User: Which surface of the target, a GFA family protein from Gammaproteobacteria, does this antibody Fv cover?

Target: MSSKYGGCACGSVRYKVSGNPLSVHACHCTDCQTLSGSAFGLSMLLNAADIELTRGEPGINDFTASRDRMLRHYCPDCGVALWFSSPGDSSIVAVKPGTLDDTSSLRPIAHMWVRSAQPWLQLGDDVPVFQEQPTLAELLELAKKAGFG

Starting design: VH: DVQLQESGPSLVKPSQTLSLTCSVTGDAQRFYYWSWIRKFPGNRLEYMGFVNFADVPKYNPSLKSRISITRDTSKNQYYLDLNSVTTEDTATYYCANGILEYWGQGTLVTVSA VL: DIVLTQSPATLSVTPGNSVSLSCRASQSVEDFLHWYQQKSHESPRLLIKYATESVSGIPSRFSGSGSGTDFTLSINSVETEDFGMYFCQQRYDDPWTFGGGTKLEIK

Predicted starting complex, target first:
């Protein structure tokens, strides 16, 4: 795969992604609505080995939302979240793919936590929808069928 | 509010493994790069490599077969192992974090029989 | 490897005067060029990042300019505490490399 580039809003933190994403999915839970300040959180799962900083260094927030402890990697200058990781296993990261320079081909392979989705949303008709959350294994299997991985 | 301190032997014999520890105080969790740099006699600096927040290392190719950088976040420490040293590895070794904004004070390691 | 050539190797200056230190890269490094100071018996200290960006806690008399292959560190009105070694570093391509340094000394 060709390298893709991205970064924060102010340009202070930049990154490069090599390799294929493991998944791109939308989470409609209320934590993701809060963390994104939007209708849902879009996440692109990557092996951590496939992401490289090209400029700056993110700060890291270590916090608990609901019952999930997470590390939020953000631009210290403008505050934009770039990716999330788990303190227990950082081998996979969830990039916020809206921070990529080219977002024109982004499409989720699944929607999860739809039971709390904002009611005005019209979700895609060709991807699985989960009222709550699939297992990681289920999500990755769906992503593989959609050409990820 | 972040401080780094190198520790380890000041004298190592040729063919042995040089092992150093960097102890970090302050907010150690926030760094993306956990780096080692060395300064040779004659003021030449060499970037040796790093391990990142996800334990993925990247090494200077000149050292690739000999170098290992690892970390233990529960102890706020990270480590350099350099195998099969020669007298050419005599240098002052520094640990550093960030975009090389935070440096330890350095430790001189002499490789001599 | 990208070679960074610093000149001059030694620069003697009377305090109060201004100086410029040169760093030339063997190929373009865009703006991924950083400047460090190292005084005797101290570790390096970051002065300028990304060719021109100031670093918190660094006196405003230090400034950087240039892009691509030619870079300059300027010290306006040198103070006695500024004497020591100055290094440039590129983080554009692997392996990351440093220049050979410029020694700034009292005239």
């Amino acid at each position: 795969m060709s390298s893709k580039y991205g970064g924060c809003a102010c340009g202070s933190v930049r990154y490069k992604v090599s390799g294929n994403p493991l998944s791109v999915h939308a989470c409609h839970c209320t934590d993701c609505q809060t963390l994104s300040g939007s209708a849902f959180g879009l996440s692109m799962l990557l092996n951590a080995a496939d992401i490289e900083l090209t400029r700056g260094e993110p700060g890291i927030n270590d916090f608990t939302a609901s019952r999930d402890r997470m590390l939020r990697h953000y631009c210290p200058d403008c505050g934009v979240a770039l990716w999330f990781s788990s303190p227990g296993d950082s081998s996979i990261v969830a990039v916020k793919p809206g921070t990529l320079d080219d977002t024109s081909s982004l499409r989720p392979i699944a929607h999860m936590w739809v039971r709390s989705a904002q009611p005005w949303l019209q979700l895609g008709d060709d991807v699985p929808v989960f009222q709550e959350q699939p297992t990681l294994a289920e999500l990755l299997e769906l992503a593989k069928k959609a050409g990820f991985g | 509010d972040v401080q780094l301190q190198e520790s380890g032997p000041s004298l190592v014999k040729p063919s042995q493994t040089l092992s150093l520890t960097c102890s970090v105080t302050g907010d150690a969790q926030r760094f993306y790069y956990w780096s080692w740099i060395r300064k040779f006699p004659g003021n030449r600096l060499e970037y040796m490599g790093f391990v990142n927040f996800a334990d993925v290392p990247k090494y200077n190719p000149s050292l690739k077969s000999r170098i290992s950088i690892t970390r233990d976040t529960s102890k706020n420490q990270y480590y350099l192992d350099l195998n099969s040293v020669t007298t050419e590895d005599t240098a002052t070794y520094y640990c550093a974090n960030g975009i090389l904004e935070y440096w330890g004070q350095g430790t001189l390691v002499t490789v001599s029989a | 490897d990208i070679v960074l050539t610093q000149s001059p190797a030694t620069l003697s200056v009377t305090p109060g005067n201004s100086v410029s230190l040169s760093c030339r890269a063997s190929q373009s490094v865009e703006d991924f060029l950083h400047w460090y100071q190292q005084k005797s018996h101290e570790s390096p200290r970051l002065l300028i990042k990304y060719a021109t960006e100031s670093v918190s806690g660094i006196p405003s008399r230090f400034s950087g300019s240039g892009s691509g292959t030619d870079f300059t560190l300027s010290i306006n009105s040198v103070e006695t505490e500024d004497f020591g070694m100055y290094f440039c570093q590129q983080r554009y391509d692997d392996p990351w490399t440093f220049g050979g340094g410029t020694k700034l000394e009292i005239k």

Model: It covers the strand and loop from E52 to P58, plus a neighbouring patch around H73, W83 and V93. The structures are computed, and every binding outcome is inferred from them, not measured. Numbering is sequential along each chain. Binder residues are marked VH or VL, and unmarked residues belong to the target.

User: VH F53 rests on H73, W83 and V93, VH I99 on G56, and VL Y50 on R55. Does VH F53→L/VH I99→S/VL Y50→R do anything to binding at all?

Model: Yes, it weakens predicted binding, so the starting design stays. No reliable pose emerges. Reduced packing or a positive charge beside R55 could be responsible.

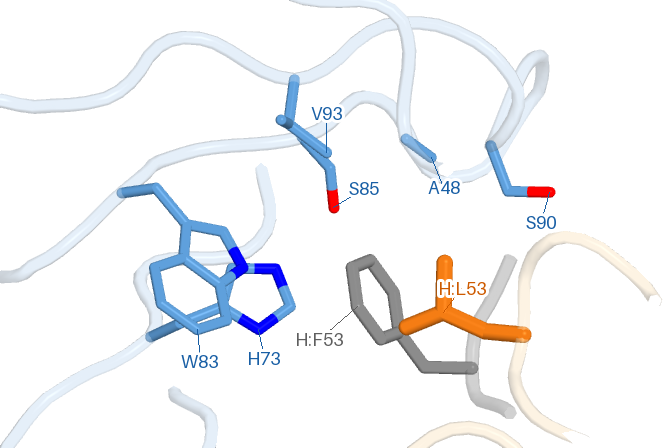
VH F53→L near H73, W83 and V93, with the old side chain gray, the new one orange and target residues blue. Here and below, any dashes link polar atoms that lie close in one sampled model; the text counts only contacts that most of the models share.

User: VH G98 only grazes E57. Should VH G98→I be considered a gain-of-binding variant?

Model: Yes, it is predicted to gain binding and becomes the best design so far. The isoleucine in CDR-H3 lies against L53 and E57, probably filling space that glycine leaves empty. VH Y33 also reaches P58 and VH N97 hydrogen-bonds to E57, while VH Y32 lets go of L53 and E57.

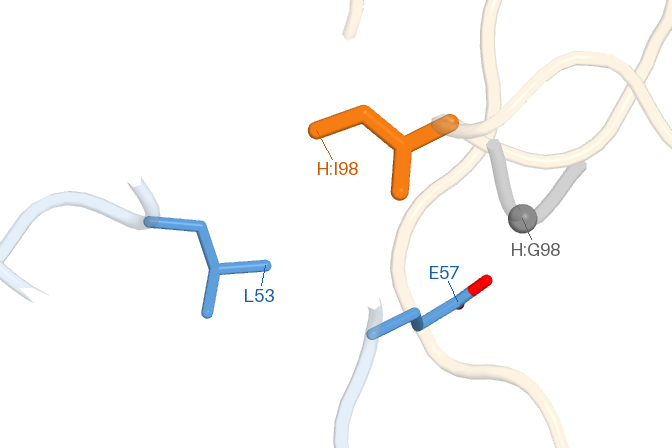
VH G98→I beside L53 and E57.

User: VL Y50 lies against R55 and hydrogen-bonds to the G56 backbone. What does VL Y50→E do to complex formation?

Model: Complex formation is predicted to be disfavoured, and the substitution is dropped. The pose is uncertain, but a charge complementary to R55 apparently cannot replace the ring and its hydrogen bond.

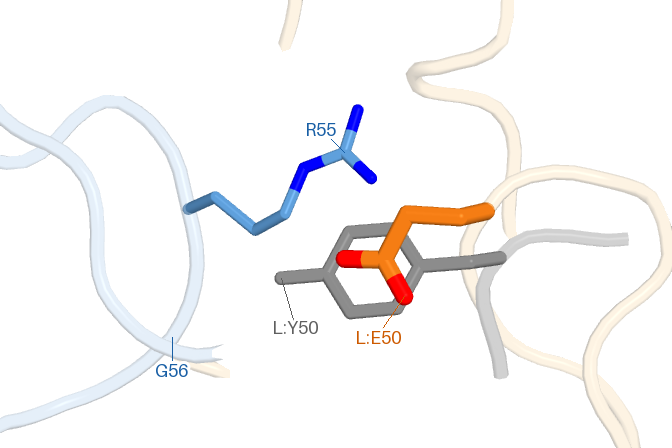
VL Y50→E beside R55 and G56.

User: VH Y33 contacts L53 and P58, VH F53 covers H73, W83 and V93, and VL F32 brushes T54 and R55. Could VH Y33→S/VH F53→I/VL F32→I cost the binder some grip?

Model: Yes, the modelled grip loosens sharply, with no dependable pose, and the variant is discarded. Removing three aromatic rings probably sacrifices too much packing, though their separate shares are unknown.

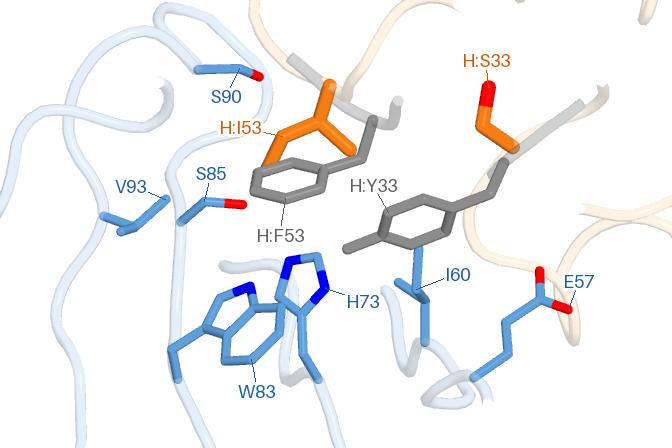
VH Y33→S/VH F53→I with E57, H73, W83 and V93.

User: VH I99 sits against G56. Does the VH I99→E variant lose affinity?

Model: No, it gains predicted affinity and is carried forward with VH G98→I. Glutamate sits against G56 just as isoleucine does, so the contacts do not explain the gain.

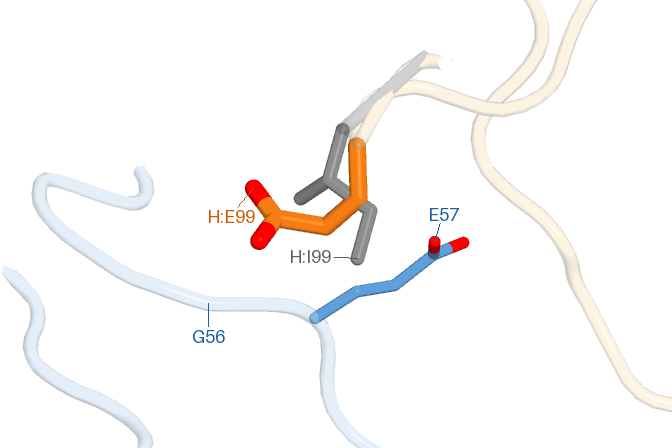
VH I99→E beside G56 and E57.

User: VH Y32 now touches I60, VH Y33 meets L53, E57 and P58, and VH N97 hydrogen-bonds to E57. Is VH Y32→F/VH Y33→K/VH N97→M harmful or helpful?

Model: Very harmful, according to the prediction, so it is not kept. The binder cannot be placed confidently. Losing ring packing or the hydrogen bond to E57 may contribute, but no substitution is isolated.

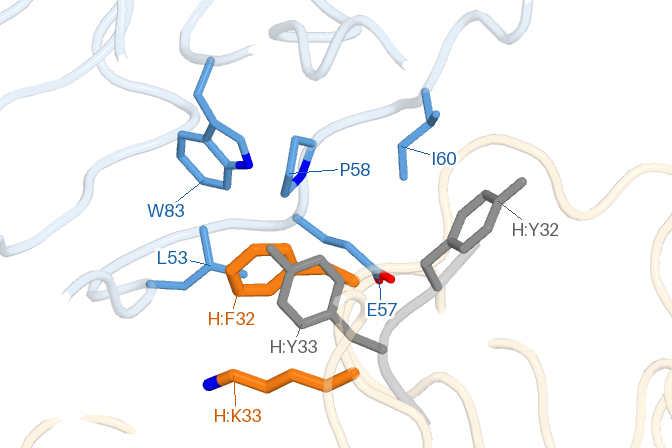
VH Y32→F/VH Y33→K laid onto the earlier design's pose, near L53, E57, P58 and I60.

User: VH F31 and VH I98 both touch E57, while VH Y33 contacts L53, E57 and P58. Does VH F31→I/VH Y33→R/VH I98→G change binding at all?

Model: Yes, it strengthens predicted binding and becomes the best design so far. VH R33 keeps contact with L53, forms a salt bridge with E57 and hydrogen-bonds to the G56 backbone. The restored VH G98 bonds to E57 through its own backbone, while VH I31 makes no lasting contact. VH Y32 gains packing against L53, E57 and P58, although VH F53 leaves W83 and VH N97 loses its bond to E57. Better polar pairing around the acidic E57 is a plausible reason, but the credit belongs to the combination.

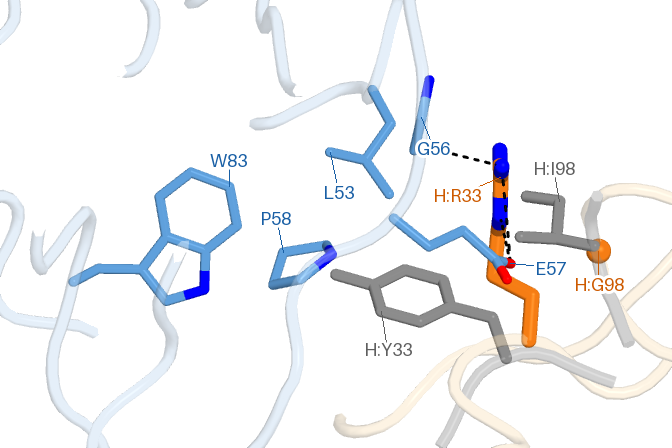
VH Y33→R/VH I98→G with L53, G56 and E57.

User: VH Y32 now nestles among L53, E57, P58, I60 and H73, hydrogen-bonding to H73 and W83. VH R33 pairs with E57, and VH A28 has no stable contact. Is VH A28→S/VH Y32→F/VH R33→Y a gain-of-binding variant?

Model: No, predicted binding falls steeply, and it is set aside. No trustworthy pose remains, perhaps because the hydroxyl of VH Y32 and the salt bridge disappear together.

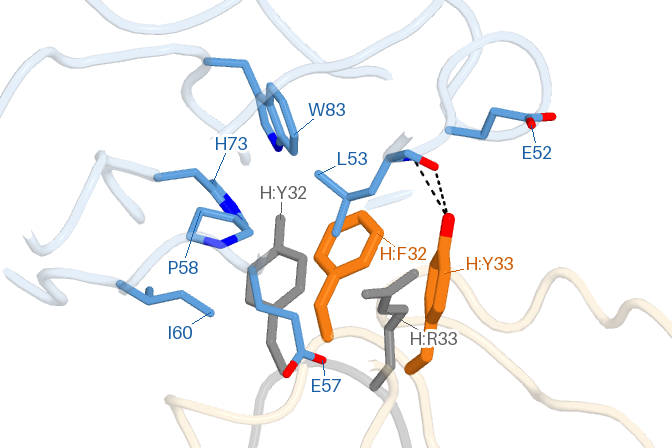
VH Y32→F/VH R33→Y with L53, E57, H73 and W83.

User: VL F32 lightly touches T54 and R55. What is the forecast for complex formation with VL F32→Y?

Model: It is predicted to be essentially unaffected, so phenylalanine stays. Tyrosine settles against R55, but that contact seems to add little.

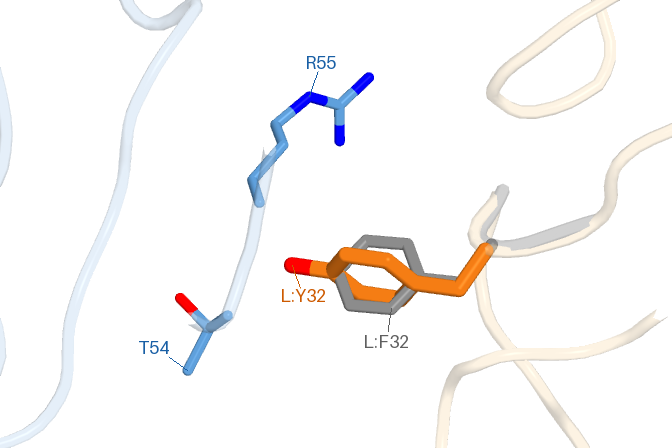
VL F32→Y beside T54 and R55.

User: VH F53 contacts H73, S90 and V93, the VH G98 backbone bonds to E57, and VL Y50 holds R55 and G56. Could VH F53→M/VH G98→Y/VL Y50→R loosen the grip?

Model: Yes, the computed grip loosens greatly, and none of these is kept. With no clear pose, crowding near E57 and repulsion from R55 are only possible explanations.

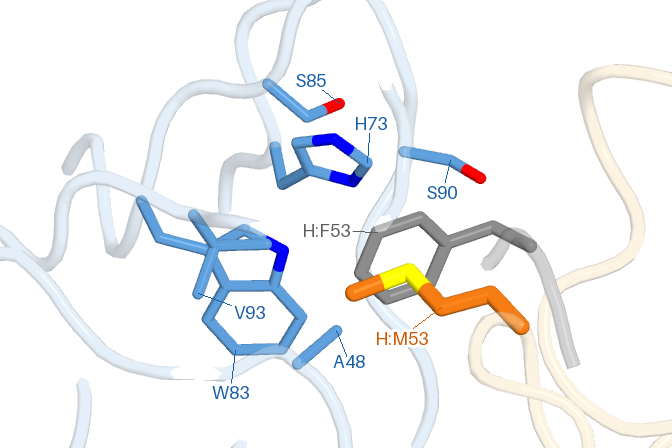
VH F53→M near H73, S90 and V93.

User: VH Y32 reaches from L53 and P58 across to H73 and W83. Does VH Y32→L lose affinity?

Model: Yes, much of the predicted affinity is lost, and tyrosine stays. The pose is unresolved. Leucine is hydrophobic, but probably cannot stand in for a flat ring with a hydrogen-bonding tip.

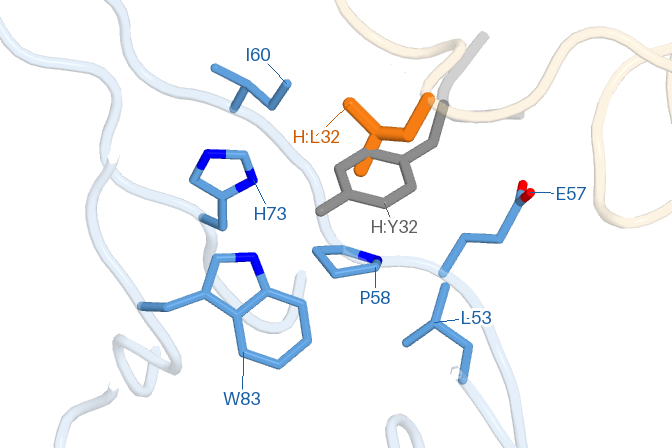
VH Y32→L laid onto the earlier design's pose, among L53, P58, H73 and W83.

User: VL E53 forms a salt bridge with R55. Is VL E53→Q harmful or helpful?

Model: Neither, by the prediction, so glutamate remains. Glutamine only skims R55, while VL F32 gains contact with it. That packing may compensate, or the bridge may contribute little.

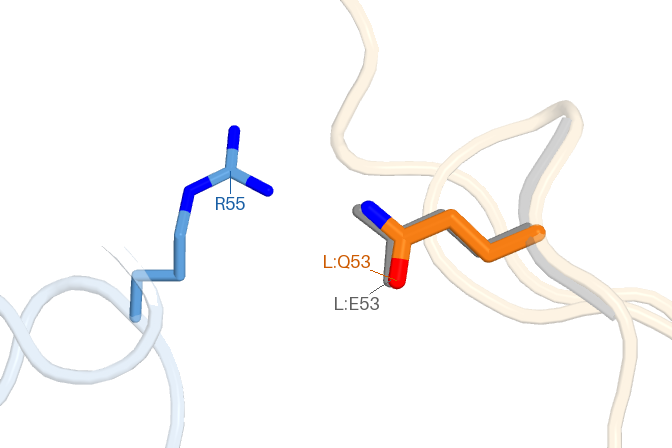
VL E53→Q beside R55.

User: VH Y32 bonds to H73 and W83, VH F53 meets H73, S90 and V93, and VL Y50 engages R55 and G56. Does VH Y32→R/VH F53→I/VL Y50→F affect binding?

Model: Yes, it severely weakens modelled binding and is rejected. There is no convincing pose. Lost rings and lost hydroxyls could both matter.

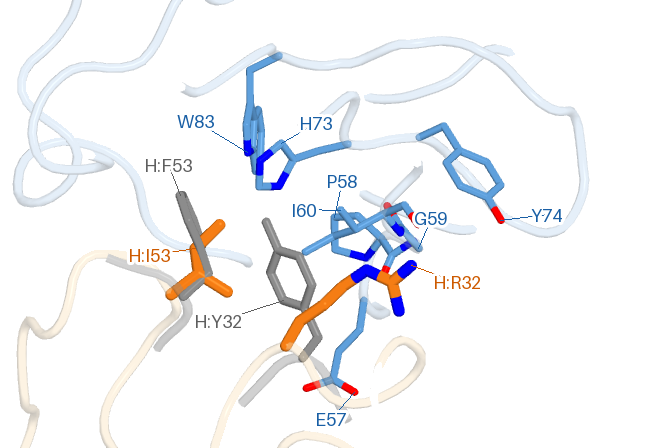
VH Y32→R/VH F53→I laid onto the earlier design's pose, near P58, I60, H73 and W83.

User: VH E101 has no persistent target contact. Should VH E101→S count as a gain of binding?

Model: No, predicted binding is about the same, and it is not adopted. Serine finds no steady partner either, which probably explains the indifference.

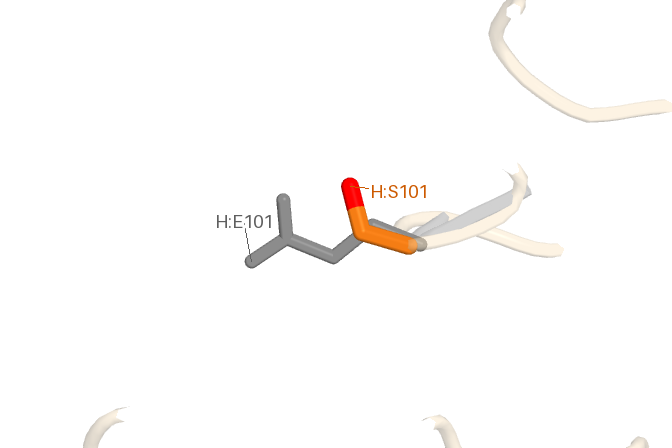
VH E101→S, with no target residue close enough to draw.

User: VH Y32 packs between the target's loop and H73, bonding to H73 and W83. How does VH Y32→F alone affect complex formation?

Model: Complex formation is predicted to be strongly disfavoured, without a settled pose, so tyrosine is retained. Only the hydroxyl is removed, which suggests that its hydrogen bonds are central and the ring alone is insufficient.

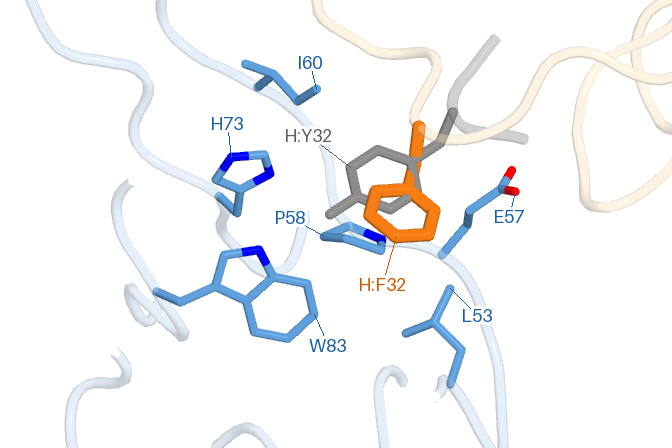
VH Y32→F among P58, I60, H73 and W83.

User: VH K58 makes a salt bridge with E52. Could VH K58→R cost some grip?

Model: No, the expected grip stays much as before, and lysine is kept. Arginine preserves the bridge, so either positive side chain seems adequate. VL D94 no longer sits close to the like-charged E52, with no evident benefit.

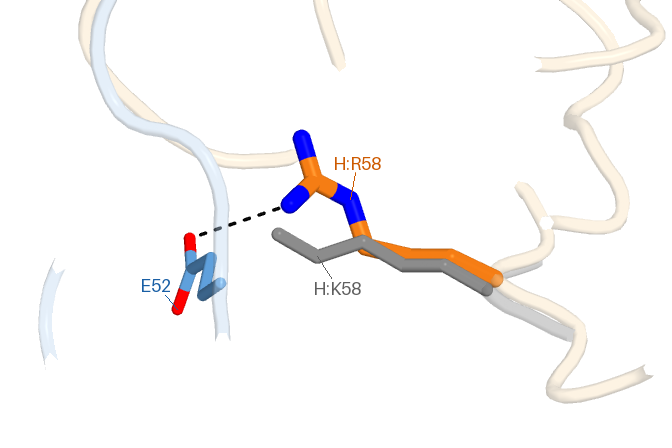
VH K58→R beside E52.

User: VH Y32 bonds to H73 and W83, VH R33 pairs with E57, and VH E99 touches G56 and the like-charged E57. Does VH Y32→F/VH R33→Y/VH E99→F lose affinity?

Model: Yes, predicted affinity drops heavily, and the variant is discarded. Its placement is unreliable. VH Y32→F alone produces a large loss, so it could account for this one, leaving the other substitutions' effects unknown.

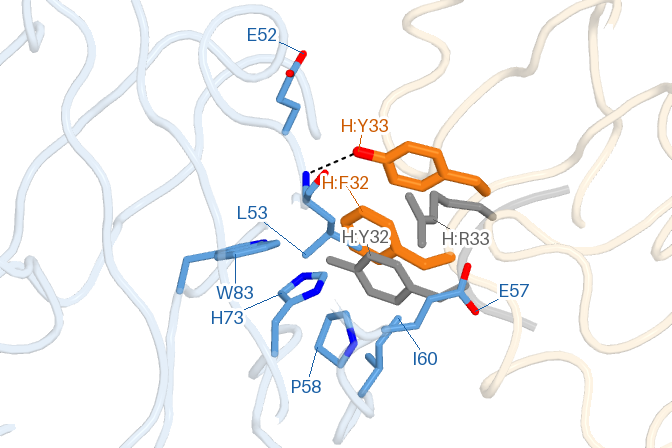
VH Y32→F/VH R33→Y near E57, P58, H73 and W83.

User: Which design is best overall, and what does this target want from a binder?

Model: The best carries VH F31→I/VH Y33→R/VH I99→E, with VH G98 back as it began. It is predicted to bind far better than the start, through a confidently modelled interface.

Final design: VH: DVQLQESGPSLVKPSQTLSLTCSVTGDAQRIYRWSWIRKFPGNRLEYMGFVNFADVPKYNPSLKSRISITRDTSKNQYYLDLNSVTTEDTATYYCANGELEYWGQGTLVTVSA VL: DIVLTQSPATLSVTPGNSVSLSCRASQSVEDFLHWYQQKSHESPRLLIKYATESVSGIPSRFSGSGSGTDFTLSINSVETEDFGMYFCQQRYDDPWTFGGGTKLEIK

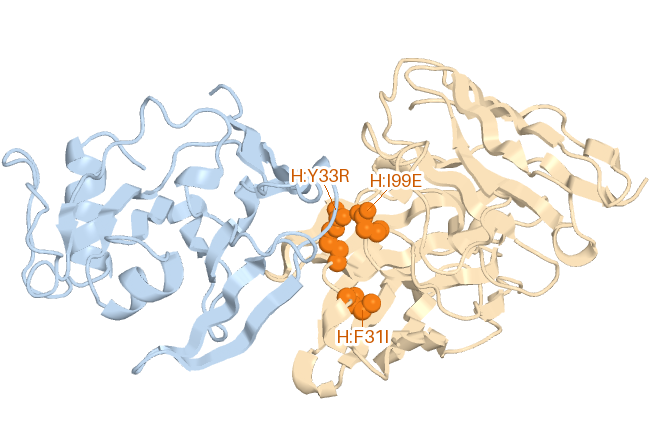
The whole final complex, with the target pale blue, the binder pale orange and side chains that differ from the start as orange spheres.

The predictions most clearly favour VH Y32, its ring lying against L53, P58 and I60 and its hydroxyl reaching H73 and W83. Around E57 they favour the positive VH R33 together with the backbone of VH G98, although isoleucine beats that glycine in the starting design. VH E99 is preferred to isoleucine for unclear reasons.

They also favour keeping VL Y50 against R55 and G56, and the aromatic VH F53 over H73 and V93, though the latter is only ever replaced alongside other substitutions. VH K58 pairs with E52 and can equally be arginine. VL D31 and VL E53 pair with R55, but the charge on VL E53 appears dispensable.

The changes to avoid, by these predictions, are removing the hydroxyl or ring of VH Y32, replacing VL Y50 with a charged residue, and stripping several aromatic contacts at once.